Side-chain changes in a nanobody against archaeal ribosomal protein eL31

The target was eL31, a protein of the archaeal large ribosomal subunit. The site in question was a mainly helical surface with adjoining loops and a short piece of strand.

Target sequence: MERVYTVPLGRAWNAQGYRRSEKAMTLLKEFTKRHMKPTEIVIDTAVNEAIWARGIYKPPRKIRVKMTRDGEGVVTVTMAEGEG

Starting nanobody (VHH): QLQLQESGPGLVKPSETLSLTCTVSGGSVIGRLIALGWIRQPPGKGLEWIGHIFSSGKTYYEPSLENRVTISVDTSKNQFSLKLSSVTAADTAVYYCARFDGKKSSEHRGQGTLVTVSS

The predicted pose of the binder on its target:
Amino acid sequence: MERVYTVPLGRAWNAQGYRRSEKAMTLLKEFTKRHMKPTEIVIDTAVNEAIWARGIYKPPRKIRVKMTRDGEGVVTVTMAEGEG
Amino acid sequence: QLQLQESGPGLVKPSETLSLTCTVSGGSVIGRLIALGWIRQPPGKGLEWIGHIFSSGKTYYEPSLENRVTISVDTSKNQFSLKLSSVTAADTAVYYCARFDGKKSSEHRGQGTLVTVSS
Repeated sequence: MERVYTVPLGRAWNAQGYRRSEKAMTLLKEFTKRHMKPTEIVIDTAVNEAIWARGIYKPPRKIRVKMTRDGEGVVTVTMAEGEG
Repeated sequence: QLQLQESGPGLVKPSETLSLTCTVSGGSVIGRLIALGWIRQPPGKGLEWIGHIFSSGKTYYEPSLENRVTISVDTSKNQFSLKLSSVTAADTAVYYCARFDGKKSSEHRGQGTLVTVSS
């Protein structure tokens, strides 16, 4: 099962500046849990790099990802290609 | 227990290169979602992010420092390093190394080392 989401990460900017990118990762994982009900979440390296690309203070306010759930409930989160 | 320890000279002359090493124990510098970074706190100011490096080799630096900063990893010694060239008194700060684990959404930071830039 595959779904594409634009995940809002803007609430990460409410965190203390040095924790914003860490909070953005937490928000992504919480969104994934809520929408895909995974047994496990595997975040692709490209997604991790996109969240940290401008340092610990400046995560993106949203990120467009593809979530793929397998038969065991493992959800893999990858960058959505070519989707706007 | 994962620990990070900064090492390097505490005094650097203006125009020279500040060079620091972070030794990691109880965990690896390599990992899919591991970012290794450097942060500093100038006297009387808040924390300033300097940059970090991923296991892929990609680096991301604070734009104002980008032309003076190099972060590198020595996987055989489980260490990573900071070089900051052409230092001035404005680069005097406590420097911290940090390891960010995107899988656990966690950060481990060293105790910090004061580097003073003075003639």

All structures and binding effects here were computed, so however plausible they look, they are predictions and not measurements. Numbering runs sequentially along each chain, without an antibody scheme. Each mutation was made in the best binder so far, called the reference. The first reference was the starting design, which could not be placed on the target with confidence.

1. With F100H, the binder was predicted to bind about as readily as before. This CDR3 mutation exchanged a hydrophobic ring for a smaller, more polar one. Neither version had a reliable pose, so there were no contacts to compare, and F100 stayed.

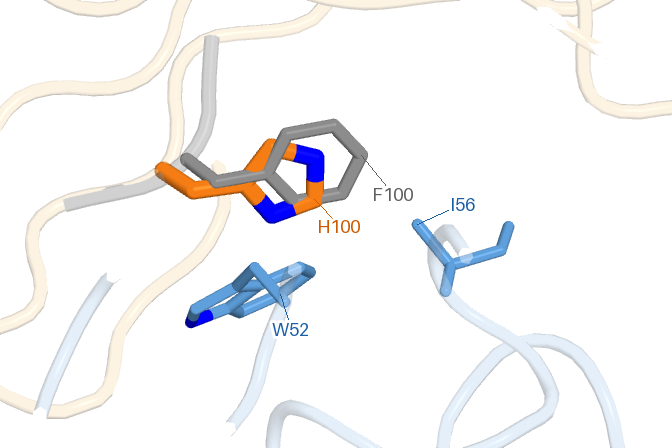
F100H near target W52 and I56, with the old side chain in gray, the new one in orange and target residues in blue. In every panel, a dashed line is a polar contact in that particular model; the discussion ignores those that don't recur across predictions.

2. The next change was G102S, and the computed verdict was neutral for binding. Serine added a small hydroxyl-bearing side chain to CDR3 and removed some of glycine's backbone freedom. The binder's placement remained uncertain, and the reference was unchanged.

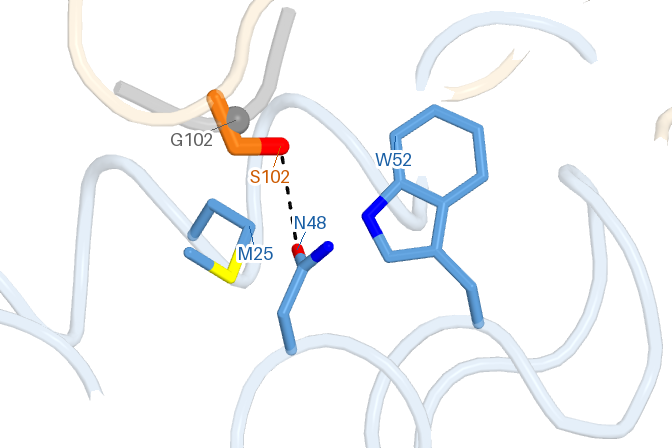
G102S with target M25, N48 and W52.

3. The F100R variant brought no real gain or loss in predicted binding. A flexible cation in place of the aromatic ring did no more than histidine to settle the pose. Ties between such uncertain complexes said little about what this position preferred, and F100 was retained.

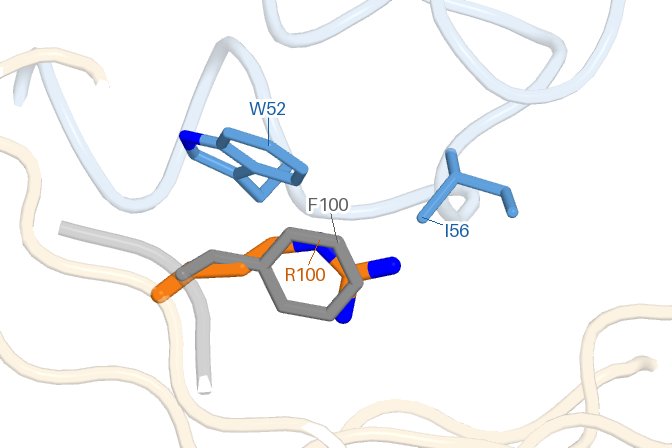
F100R beside target W52 and I56.

4. Making H52M left the modelled hold on the target neither tighter nor looser. Methionine replaced a hydrogen-bonding ring in CDR2 with a flexible, nonpolar chain. No trustworthy interface emerged with either residue, and the mutation was not carried forward.

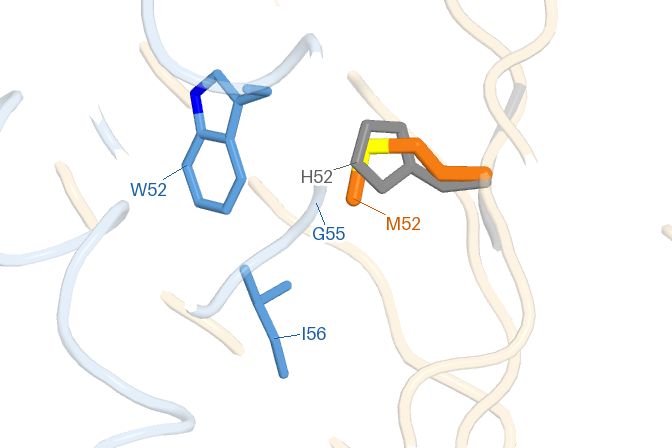
H52M with target W52, G55 and I56.

5. Placed in the reference, I34P seemed unfavorable to predicted binding. Proline removes a backbone NH and restricts the chain, which may have distorted CDR1. No dependable contacts were available to check that idea, and I34 stayed.

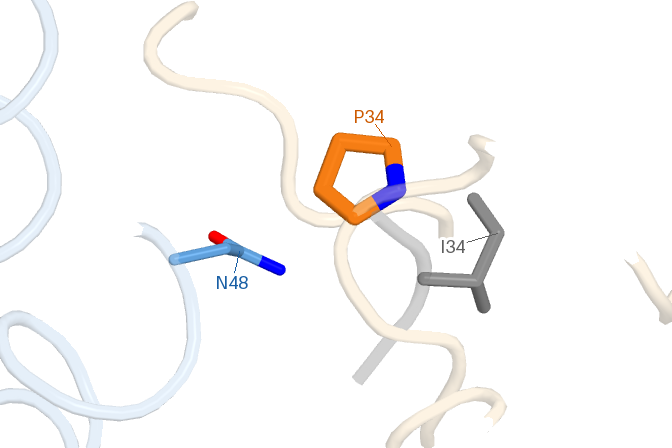
I34P near target N48.

6. Carrying L33H, the binder was expected to bind less readily. Both versions lacked a credible pose, so a preference for a hydrophobic side chain at this CDR1 position was only an inference from chemistry. The reference kept leucine.

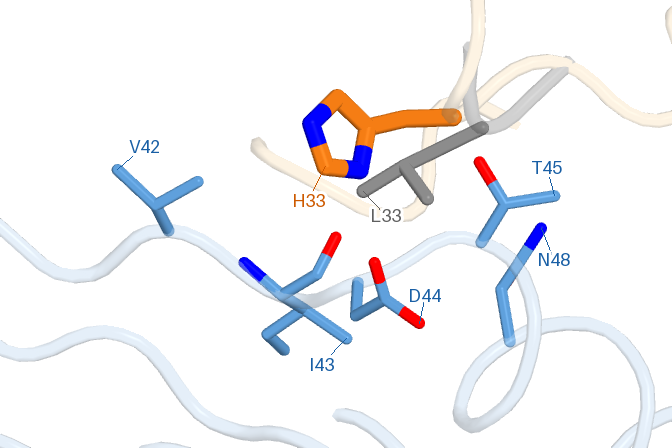
L33H with target V42, I43, D44, T45 and N48.

7. For G102R, the computed verdict was destabilizing for binding. The mutation put a long, positively charged side chain where CDR3 had none. With the pose unresolved before and after, either bulk or charge could have been responsible. Glycine stayed.

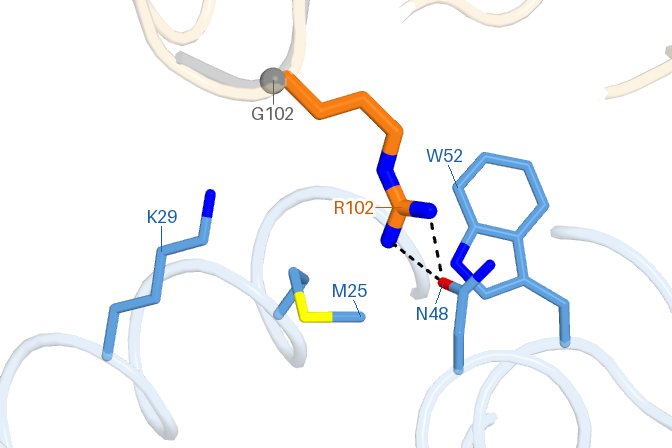
G102R with target M25, K29, N48 and W52, the old binder superimposed on the new pose.

8. The G102K variant was one to drop, with worse predicted binding. Lysine, like arginine, brought both length and positive charge, and again the binder found no convincing placement. The result could not separate those two properties.

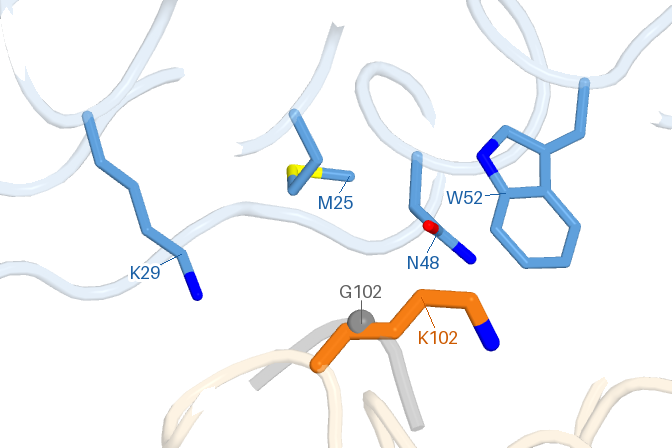
G102K with target M25, K29, N48 and W52.

9. The effect of G102Q on the modelled hold was to loosen it. There were still no reliable contacts, but glutamine is uncharged, so charge alone could not explain the series. Since serine was tolerated and all three longer residues were not, limited room seemed the simplest reading. G102 remained.

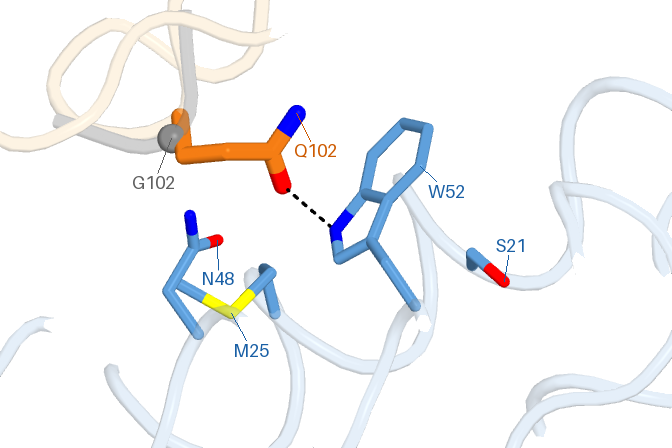
G102Q with target S21, M25, N48 and W52.

10. K103E appeared favorable to predicted binding, and this variant became the reference. The binder now had a confident pose, in which E103 in CDR3 only grazed target K29. So slight a contact hardly explained the gain. More plausibly, reversing the charge relieved repulsion between this loop and a positive patch of the target.

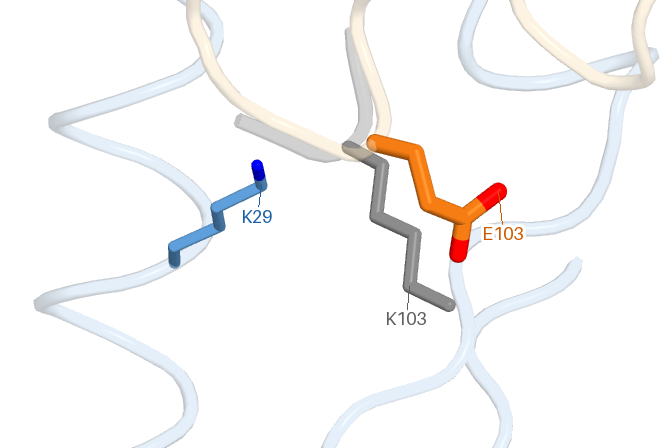
K103E beside target K29.

11. With F54Y added to the E103 reference, the binder was predicted to bind less readily. F54 in CDR2 had rested against target E49 and W52, whereas the tyrosine variant could not be placed reliably. The extra hydroxyl may have crowded that spot or been buried without a partner. F54 stayed.

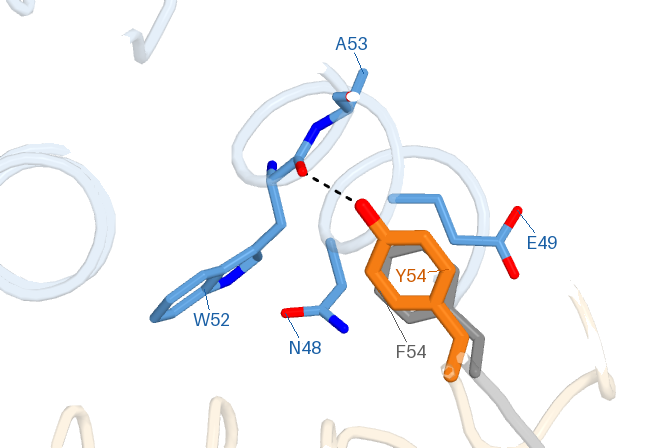
F54Y with target N48, E49, W52 and A53.

12. The verdict on F54V was destabilizing for the modelled complex. Valine still lay against target E49 but lost phenylalanine's contact with target W52. Together with the tyrosine result, this suggested a need for the reach of an aromatic ring without a polar tip. The reference was unchanged.

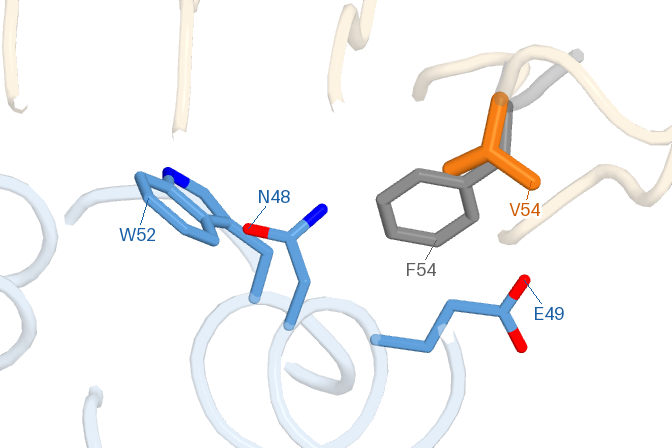
F54V with target N48, E49 and W52.

13. The S105W variant was predicted to bind worse and was dropped. S105 in CDR3 had made a hydrogen bond to target K29, and with tryptophan the whole pose became uncertain. A bulky indole was probably a poor substitute for a small acceptor beside the lysine's charged tip.

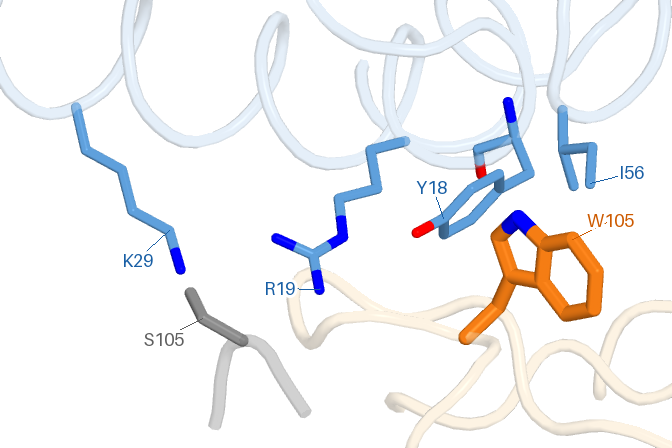
S105W with target Y18, R19, K29 and I56, the variant superimposed on the earlier design's pose.

14. Making R32S left the computed hold looser. R32 in CDR1 had donated a hydrogen bond to the backbone of target I43, while serine merely brushed target T45 and N48. Serine was presumably too short to reach the same backbone partner, and arginine was kept.

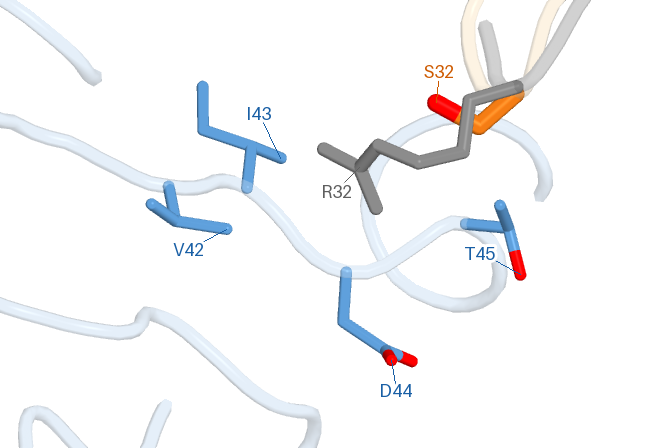
R32S with target V42, I43, D44 and T45.

15. In the reference, H52K looked unfavorable to predicted binding. The binder's H52 had hydrogen-bonded to the backbone of target W52 and packed against target W52 and G55. With lysine, no dependable pose remained, suggesting that a flexible cation could not replace a compact ring doing both jobs. Methionine's earlier tie had come when there was no settled interface to lose. H52 stayed.

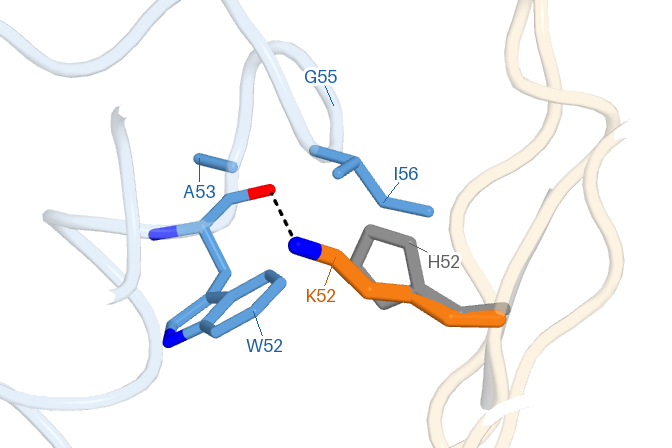
H52K with target W52, A53, G55 and I56.

16. Carrying S105D, the binder was expected to bind more readily, and it became the reference with E103 retained. Serine's hydrogen bond to target K29 gave way to a salt bridge and packing against the same lysine. Unlike tryptophan, aspartate offered a complementary charge with little added bulk, which likely helped. The interface also shifted elsewhere: binder W49 gained a backbone hydrogen bond to target Y57, and binder E107 a salt bridge with target R19, while packing was lost between binder W49 and target G55 and between binder Y60 and target A53. The gain may therefore not have been purely local.

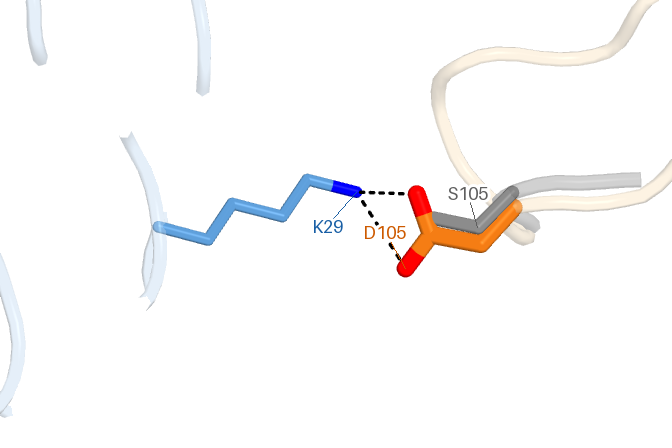
S105D beside target K29.

17. For A35V, the computed verdict was strongly stabilizing for binding, and V35 joined E103 and D105 in the reference. Alanine and valine at this CDR1 position both sat against target W52, so a change of partner could not explain the large gain. Valine's additional methyl groups probably filled space against the indole that alanine had left open.

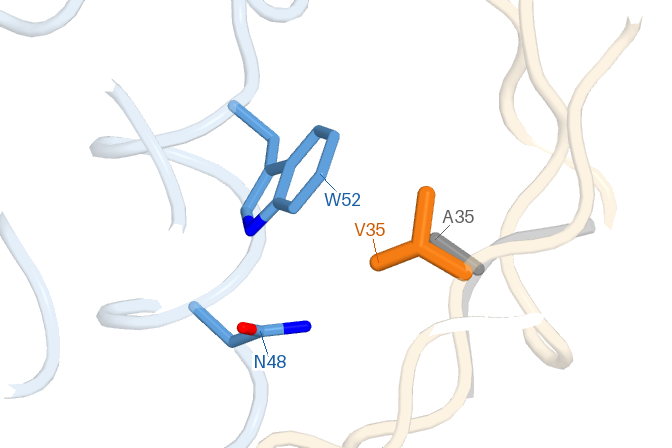
A35V with target N48 and W52.

18. The R32F variant was a drop, with worse predicted binding. Phenylalanine lay against target T45 but gave up arginine's hydrogen bond to the backbone of target I43. As neither a short polar residue nor a large nonpolar one matched arginine, the position seemed to need both reach and a hydrogen-bond donor.

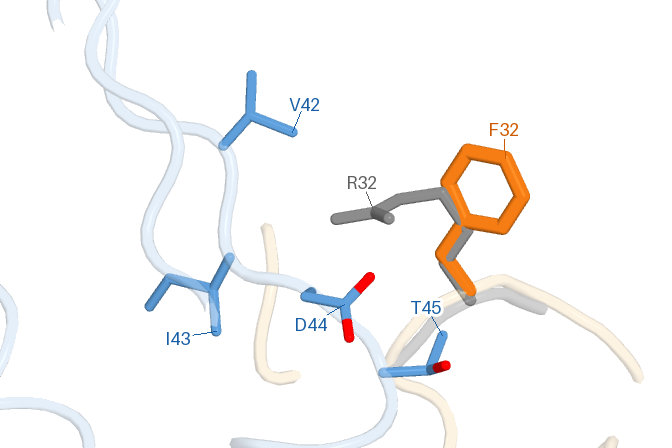
R32F with target V42, I43, D44 and T45.

The best design overall was A35V/K103E/S105D, which had a confidently modelled interface and was predicted to bind far better than the start.

Final sequence: QLQLQESGPGLVKPSETLSLTCTVSGGSVIGRLIVLGWIRQPPGKGLEWIGHIFSSGKTYYEPSLENRVTISVDTSKNQFSLKLSSVTAADTAVYYCARFDGEKDSEHRGQGTLVTVSS

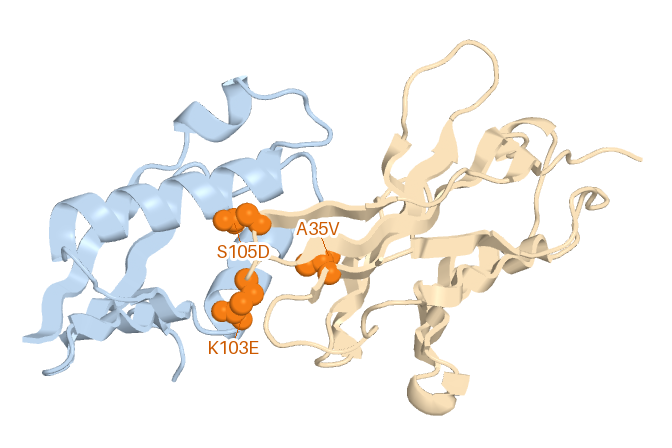
The final complex, with the target in pale blue, the binder in pale orange and the side chains changed by A35V/K103E/S105D as orange spheres.

For this target, the predictions favored close packing around its W52, supplied by binder V35, H52, F54 and F100. Valine was much better than alanine at binder position 35, position 54 preferred a plain phenyl ring, and histidine at 52 combined packing with a hydrogen bond to the target backbone. They also favored an acidic CDR3 facing the target's positive residues, with binder D105 paired with target K29, binder E103 nearby, and binder E107 paired with target R19. In CDR1, the long donor R32 reached the backbone of target I43, and the hydrophobic L33 lay against target I43, T45 and N48.

Other supporting positions were never varied. Binder S56 and K58 made polar contacts with target E49, binder Y60 engaged target R54 and G55, and framework residues I39, L47 and W49 together covered target Y18, I56 and Y57.

In the binder, the predictions argued against long side chains at 102, lysine at 52 or 103, tryptophan at 105, proline at 34, histidine at 33, tyrosine or valine at 54, and replacements for R32 that gave up its hydrogen bond.